# Designing a nanobody against NirD

The target is the nitrite reductase small subunit NirD from Actinomycetota.

Target sequence: MIEVCAVDDVPLGEGRAATVAQRRIAIFHADSGWYALEDGCPHLGGPLSDGILADHCVVCPLHDRRFDLASGEALTDGEGVTAHRVEVRGDRVCVELAPARALASAA

Starting nanobody, numbered sequentially along the chain: QVQLQESGGGLVQPGGSLRLSCAASGRDDDFLVMGWFRQAPGKGREFVASIYSNGDITDYTDSVKGRFTISRDNAKNTMYLQMNNLKPEDTATYYCARSDSALEFYRGKGPDHWGQGTQVTVSS

Structure prediction before any mutation:
Amino acid sequence: MIEVCAVDDVPLGEGRAATVAQRRIAIFHADSGWYALEDGCPHLGGPLSDGILADHCVVCPLHDRRFDLASGEALTDGEGVTAHRVEVRGDRVCVELAPARALASAA
Amino acid sequence: QVQLQESGGGLVQPGGSLRLSCAASGRDDDFLVMGWFRQAPGKGREFVASIYSNGDITDYTDSVKGRFTISRDNAKNTMYLQMNNLKPEDTATYYCARSDSALEFYRGKGPDHWGQGTQVTVSS
């Protein structure tokens, strides 16, 4: 688990961006708890940390793409994002980074 | 309360090396992340590198990966940036910064303490 911030640093209903171990992530404080996703929307890279929280998903600020906060699965068309585990320890928000999704890249 | 002071800047030829230091006075055990930013003339301040207080977690902007190394000496309460294979585009004022949070740090909006800056000039 890697510490990121205090619980008070992310207001309820909001998200914030961070870089943890060279990964850009979005931390969300939703009604149901804390969540973390890879920050870039797969389409055009819009920062999900700036997205709108709705029910159990985040809406990409650049497009009407929706991602499940817990799993990172796309609730619309297209590819999902990696979800990270979040644990609150005392007043600190901590993350456990999931393995990066294998994306096709030049070898 | 915490004061950050950079040193080690200077004039160097392309391909050369410099080591920047950032000394913190008024030691504080509650910071989480420290790092380096740089600002070239007429440009915005940009992230260069960061390190967690435990020393294990680092990050770098793409243009410096493999050339720059960030490190800490906890006994001296000092952070370092080793800059190798310097290029003219590395010319900037370099600032150290720290925060008790990783949020928005790499975007330059998260740091709550900044040094005064040290000039690095790479001249061909």

Every structure and outcome here is a prediction, and none rests on measured binding.

## CDR3 and its flanking contacts

Judge the variant with S53A in CDR2 and D100K and Y106W in CDR3: does predicted binding drop?

Prediction: No, it climbs. The binder's Asp100 sits near the target's Asp9, and lysine removes that pairing of like charges while keeping a backbone hydrogen bond to the target's Arg92. Trp106 lies against NirD's Ala17, Ala18 and Arg24, as tyrosine does, though not Thr19. Position 53 makes no lasting contact either way. Charge relief and a broader ring are plausible contributors, but neither is isolated. All three substitutions enter the baseline.

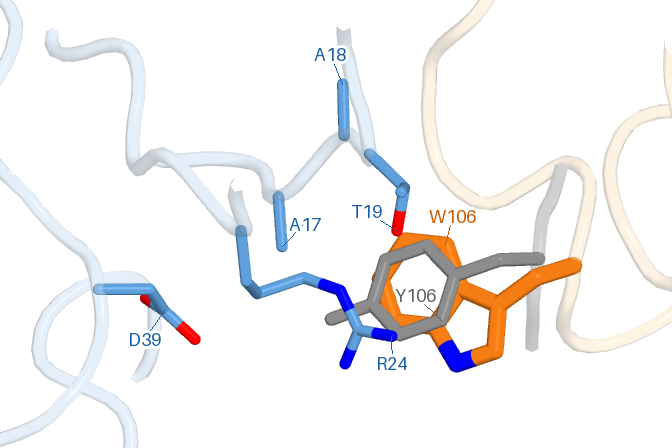
Y106W near target Ala17, Ala18, Thr19 and Arg24, with the old side chain gray, the new one orange and target residues blue. The close-ups each come from a single predicted structure, whose polar contacts are dashed; some don't hold up in repeat predictions, and the text doesn't count them.

Is S101F with L103K, both in CDR3, expected to be deleterious to binding?

Prediction: Yes, severely, and no reliable complex emerges. In the baseline, Ser101 grazes the target's Val4, Cys5 and Asp9, while Leu103 rests on those three and Arg16. Phenylalanine may crowd the edge of this patch, and lysine would put a charge where leucine supplies nonpolar packing. The baseline stays.

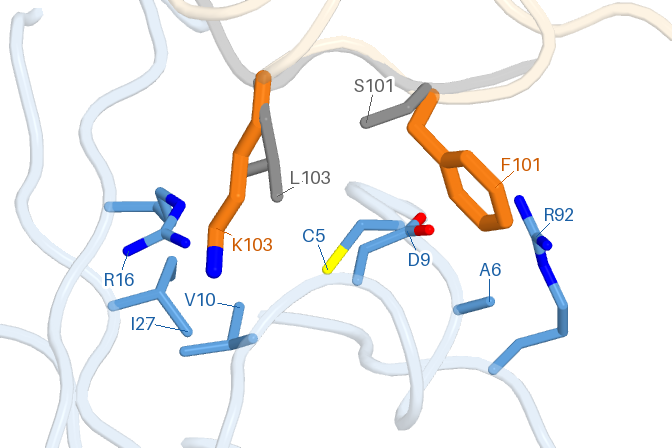
L103K and S101F near target Cys5, Asp9, Val10 and Arg16.

Should I worry that D59S in CDR2 and W106F in CDR3 might wreck binding?

Prediction: Yes, binding is expected to worsen sharply, with no dependable pose. The binder's Asp59 lies against NirD's Thr19 and Gln22 and hydrogen-bonds to the Gln22 backbone, which serine may be too short to reach. Phenylalanine offers less surface than Trp106 and lacks the polar group of either tryptophan or tyrosine. Either loss could matter, and neither substitution is kept.

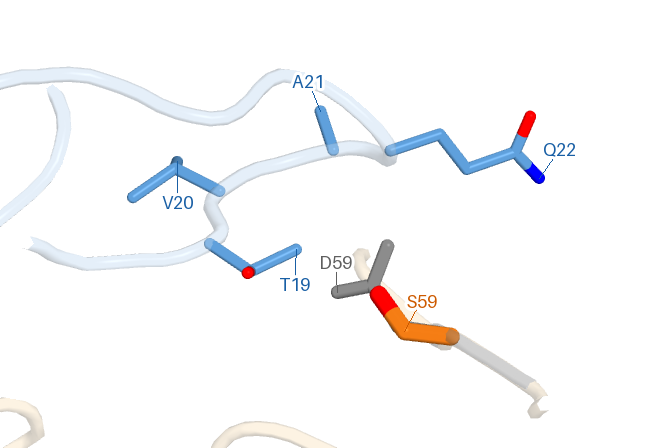
D59S beside target Thr19, Val20, Ala21 and Gln22.

Would ordering L32D in CDR1 with A102D in CDR3 give me a better binder than I have now?

Prediction: No, a far worse one, which the model cannot place with confidence. The binder's Leu32 covers the target's Glu3 and Val4, and Ala102 both touches Val4 and pairs with its backbone. Two carboxylates would probably be costly to bury against valine, and Asp32 could also repel Glu3. The baseline is unchanged.

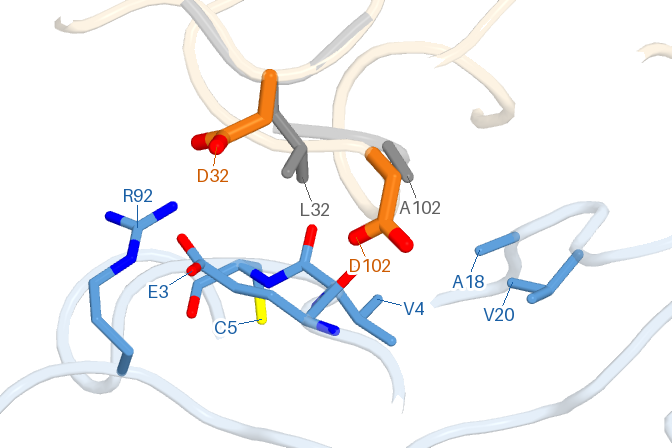
L32D and A102D around target Glu3, Val4, Cys5 and Ala18.

## CDR3 along the target's strands

Judge the CDR3 variant S101T with E104Y: does modelled binding drop?

Prediction: No, it climbs. Tyr104 keeps the backbone pairing that glutamate makes with the target's Ala17. It gives up a second hydrogen bond there but packs against Arg16 and Ala17, and an aromatic ring is a good partner for arginine's long, flat-tipped side chain. Thr101 brushes NirD's Val4, Cys5 and Asp9 just as serine does. The binder's Asp59 and Leu103 lose touch with target Thr19 and Val4, respectively. The ring is the likelier source of the gain, though untested alone, and both substitutions join the baseline.

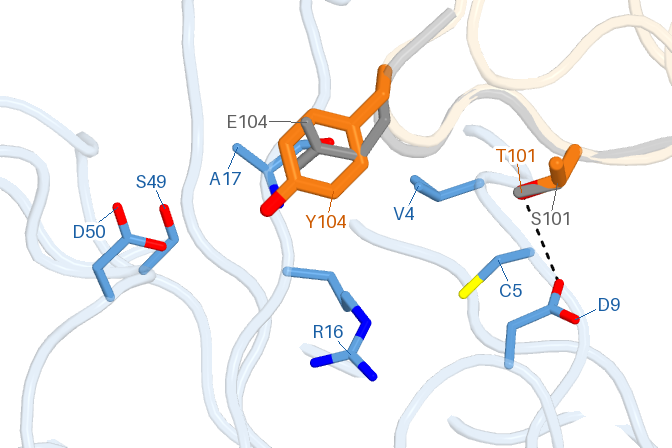
E104Y and S101T near target Val4, Cys5, Asp9, Arg16 and Ala17.

Is T101Y with L103V, again in CDR3, expected to be deleterious?

Prediction: Yes, strongly, leaving no trustworthy pose. Valine is nonpolar but shorter than Leu103, and may fail to span the target's Cys5, Asp9 and Arg16. Tyrosine adds a large ring where Thr101 only skims the surface. The pair is dropped.

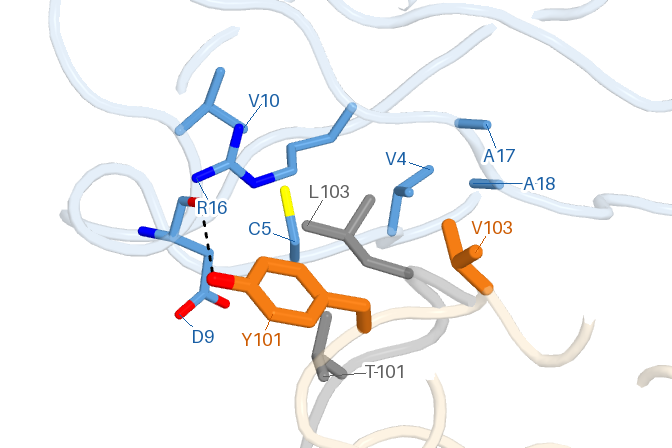
L103V and T101Y near target Val4, Cys5, Asp9 and Arg16.

I'm worried that L103D and W106D in CDR3 might wreck binding. Should I be?

Prediction: Yes, binding is expected to fall steeply, and the docking becomes uncertain. In this baseline Leu103 meets NirD's Cys5, Asp9 and Arg16, and Trp106 meets Thr19 and Arg24. Although each has an arginine nearby, aspartate probably cannot replace the lost packing, and Asp103 would also face the target's Asp9. The baseline stands.

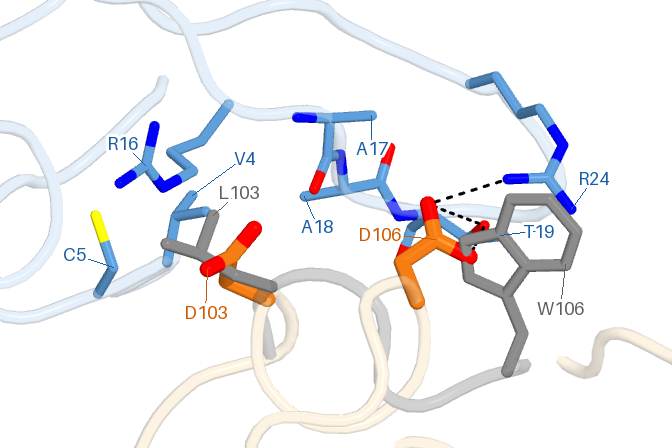
L103D and W106D near target Cys5, Arg16, Thr19 and Arg24.

Would ordering the CDR3 pair L103F and W106H give me a better binder?

Prediction: No, a much worse one, without a credible complex. Phenylalanine keeps position 103 nonpolar, but its rigid ring may fit poorly among the target's Cys5, Asp9 and Arg16. Histidine offers a smaller, more polar ring than tryptophan to NirD's Thr19 and Arg24. The two effects cannot be separated, and neither substitution is retained.

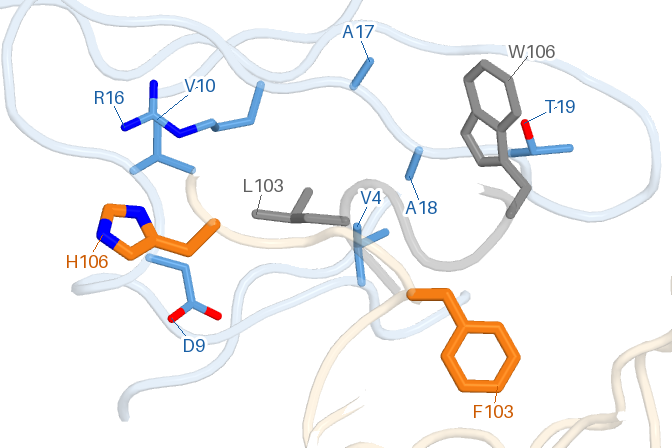
L103F and W106H near target Asp9, Arg16, Ala17 and Thr19.

## CDR2 together with CDR3

Judge Y52M and I57M in CDR2 with L103A in CDR3: does predicted binding drop?

Prediction: Yes, it drops a long way, and no firm pose is found. The binder's Tyr52 and Ile57 both lean on the target's Ile2, with Tyr52 also hydrogen-bonding to the Glu3 backbone and Ile57 reaching Ala21. Flexible methionines lack the tyrosine hydroxyl and may pack less snugly, while alanine removes most of Leu103's contact surface. The baseline stays.

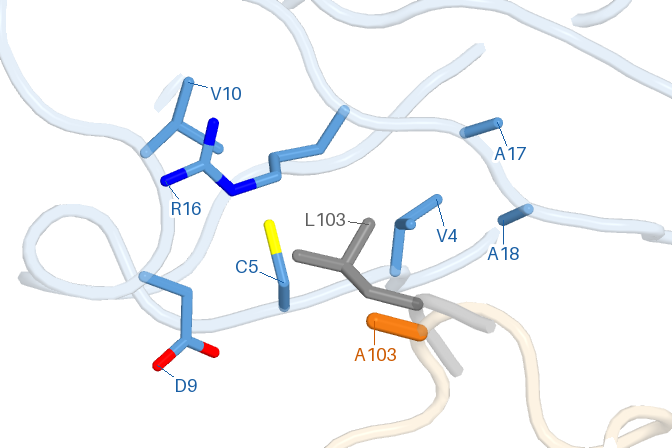
L103A near target Val4, Cys5, Asp9 and Arg16.

Is G55A in CDR2 with P111I in CDR3 expected to be deleterious?

Prediction: No, it is advantageous. Ala55 just reaches the target's Ile2, where glycine has no stable contact, and position 111 stays clear of NirD before and after. Elsewhere, the binder's Tyr52 moves its hydrogen bond from the backbone of target Glu3 to that of Thr19, Ile57 gains Val20, and Asp59 regains Thr19. Lys100 lets go of NirD's Arg92. The benefit may be indirect, through the way the loops settle. Both substitutions pass into the baseline.

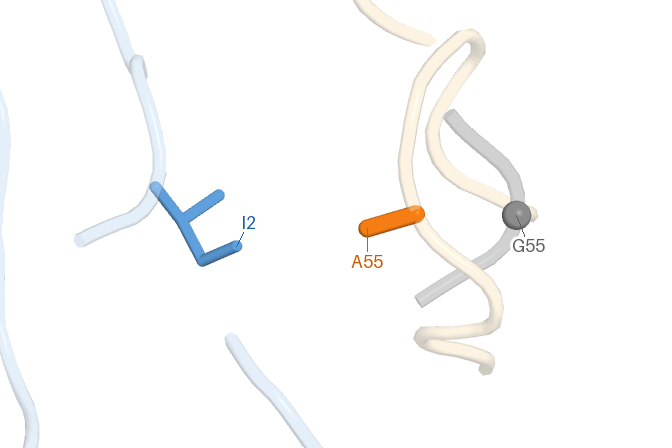
G55A beside target Ile2.

Should I worry about what N54T in CDR2 and G110D in CDR3 do to binding?

Prediction: No, they seem to leave it alone. Neither position holds a contact with NirD, with either residue. The binder's Tyr52 switches back to the target's Glu3 backbone and a few other contacts shift, with no evident net effect. The baseline is kept.

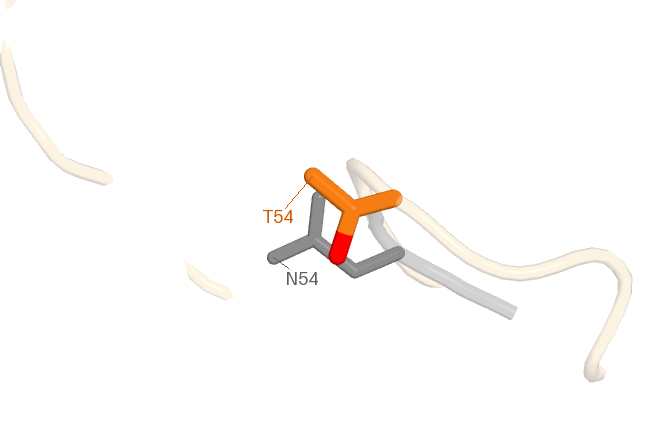
N54T, with no target residue close enough to draw.

Would ordering D59Y in CDR2 with Y104W in CDR3 give me a better binder?

Prediction: No, a far worse one. Tyr59 keeps aspartate's contacts with the target's Thr19 and Gln22 and adds Arg23. Trp104 preserves tyrosine's packing on NirD's Arg16 and Ala17, along with the backbone pairing, and the binder's Thr58 gains hydrogen bonds to target Gln22. These contacts do not explain the decline, a reminder that touching more of the target need not help. Both substitutions are set aside.

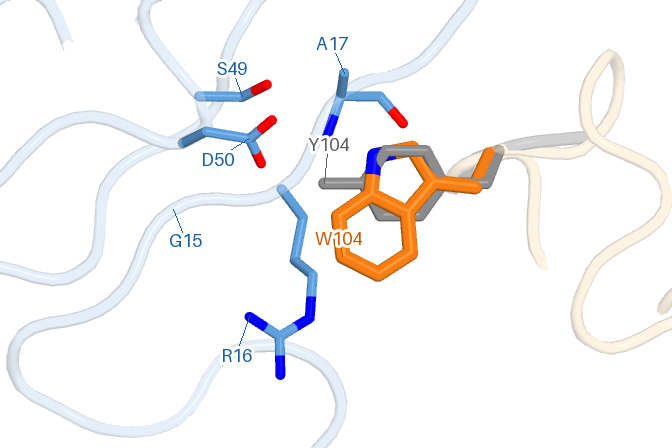
Y104W near target Gly15, Arg16, Ala17, Ser49 and Asp50.

## CDR1 and neighboring positions

Judge M34E in CDR1 with D56P in CDR2: does computed binding drop?

Prediction: No, it holds steady. Neither site engages NirD before or after, which may be why a new charge and a rigid proline are tolerated. The binder's Tyr104 adds a hydrogen bond to the target's Ala17 backbone without a clear benefit, so the baseline remains.

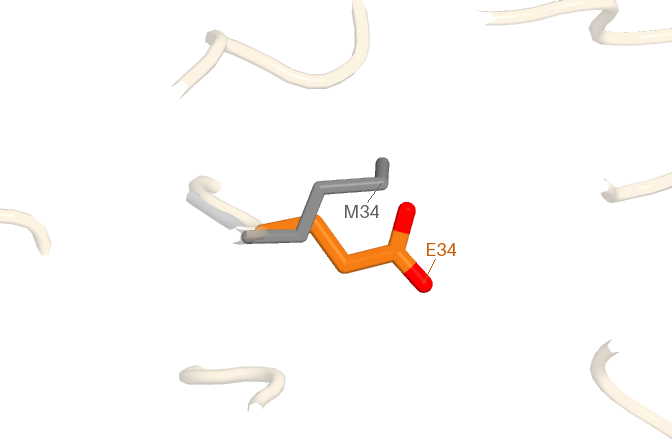
M34E, with no target residue in drawing range.

Is the CDR1 pair D30S and M34E expected to be deleterious?

Prediction: No, it is neutral. Both positions remain out of steady contact with the target. The binder's Thr101 picks up a hydrogen bond to NirD's Asp9, and Tyr104 again adds one to Ala17, apparently to little effect. The pair is not carried forward.

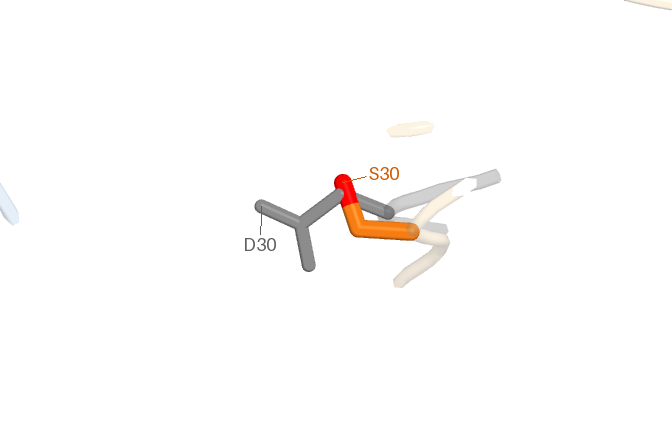
D30S, with no target residue near enough to show.

I'm worried that D28T, D30S and V33L in CDR1 might wreck binding. Should I be?

Prediction: No, binding is expected to stay about level. None of these sites has a lasting target contact in either form, so removing two negative charges here seems to matter little. Hydrogen bonds reshuffle elsewhere, with the binder's Lys100 regaining target Arg92 and Thr101 losing its bond to the Val4 backbone. The baseline holds.

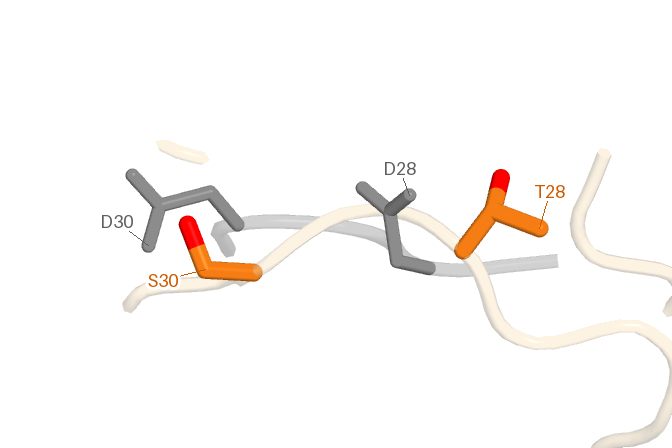
D28T and D30S, with no target residue close enough to draw.

## Around the backbone pairings at target Val4 and Ala17

Would ordering A55T in CDR2 with A102P in CDR3 give me a better binder?

Prediction: No, a worse one. Pro102 still touches the target's Val4 and adds Ala18, but alanine's backbone hydrogen bond with Val4 disappears, as fits a residue with no amide hydrogen. Thr55 loses alanine's light touch on NirD's Ile2, and the binder's Leu103 leaves target Asp9. The broken backbone pairing is a likely cause, though not isolated. The baseline stays.

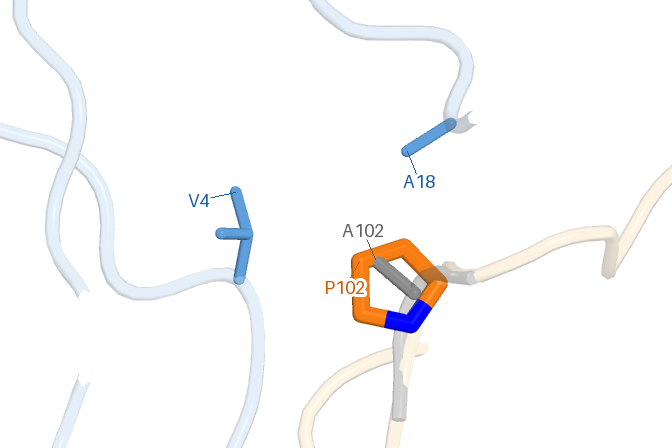
A102P beside target Val4 and Ala18.

Judge I57W and T58S in CDR2 with L103G in CDR3: does predicted binding drop?

Prediction: Yes, drastically, and the model settles on no convincing pose. The binder's Ile57 fits against the target's Ile2, Val20 and Ala21, where tryptophan may be too bulky. Thr58 only grazes NirD's Ala21 and Gln22. Glycine strips away the side chain that Leu103 sets against target Cys5, Asp9 and Arg16, and may loosen the loop. None of the three is kept.

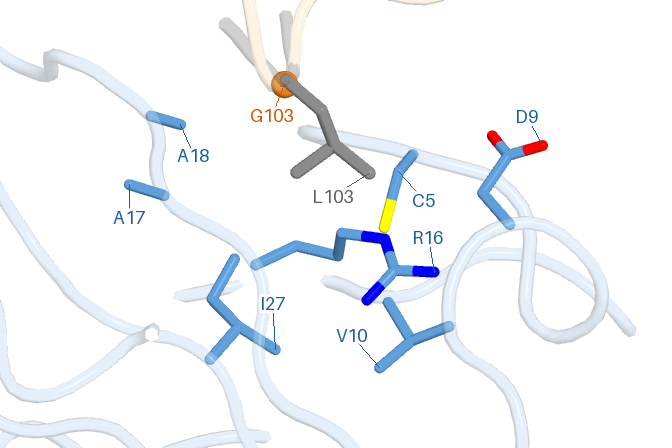
L103G near target Cys5, Asp9, Val10 and Arg16.

Is A53S in CDR2 with T101S and Y104D in CDR3 expected to be deleterious?

Prediction: Yes, deleterious. Asp104 keeps the backbone pairing with the target's Ala17 but loses tyrosine's packing on Arg16 and Ala17. Ser101 merely skims NirD, without threonine's hydrogen bond to the Val4 backbone, and position 53 remains out of contact. This fits a preference for tyrosine over an acid at 104, although position 101 again changes alongside it. The baseline is unchanged.

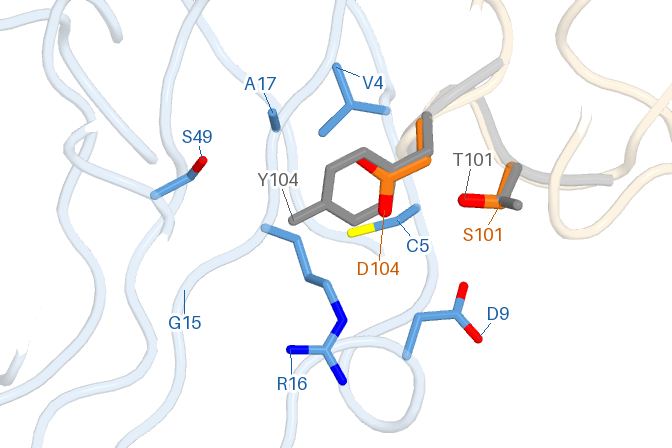
Y104D and T101S near target Val4, Cys5, Asp9, Arg16 and Ala17.

## What NirD asks of a binder

The best design carries S53A, G55A, D100K, S101T, E104Y, Y106W and P111I. It has a confidently modelled interface and is predicted to bind far better than the starting nanobody.

Its sequence: QVQLQESGGGLVQPGGSLRLSCAASGRDDDFLVMGWFRQAPGKGREFVASIYANADITDYTDSVKGRFTISRDNAKNTMYLQMNNLKPEDTATYYCARSKTALYFWRGKGIDHWGQGTQVTVSS

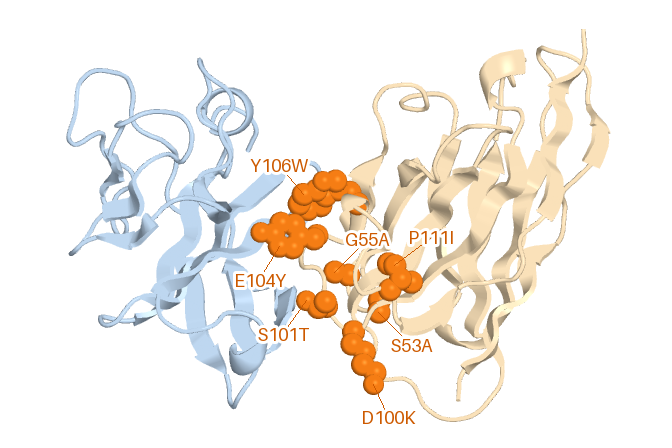
The whole final complex, with the target pale blue, the binder pale orange and side chains that differ from the start as orange spheres.

The predictions favor a CDR3 that pairs its backbone with two target strands, through Ala102 to Val4 and Tyr104 to Ala17. Between those residues they favor Leu103, set against NirD's Cys5, Asp9 and Arg16. Every variant replacing it loses a reliable pose, though each also changes something else. The preferred designs have a small hydroxyl side chain at 101, tyrosine at 104 against target Arg16, tryptophan at 106 against target Arg24, and lysine rather than aspartate at 100.

Outside CDR3, the predictions favor nonpolar Leu32 over the target's Glu3 and Val4, Tyr52 and Ile57 around its Ile2 and Val20, and Asp59 beside its Thr19 and Gln22. Binder positions 28, 30, 33, 34, 54, 56 and 110 tolerate the substitutions tried, without gain.

With the caution that substitutions are always tested in groups, the predictions argue against acids at the packing positions 32, 102, 103, 104 and 106, large rings at 101, proline at 102, and simply enlarging the side chains at 57, 59 and 104.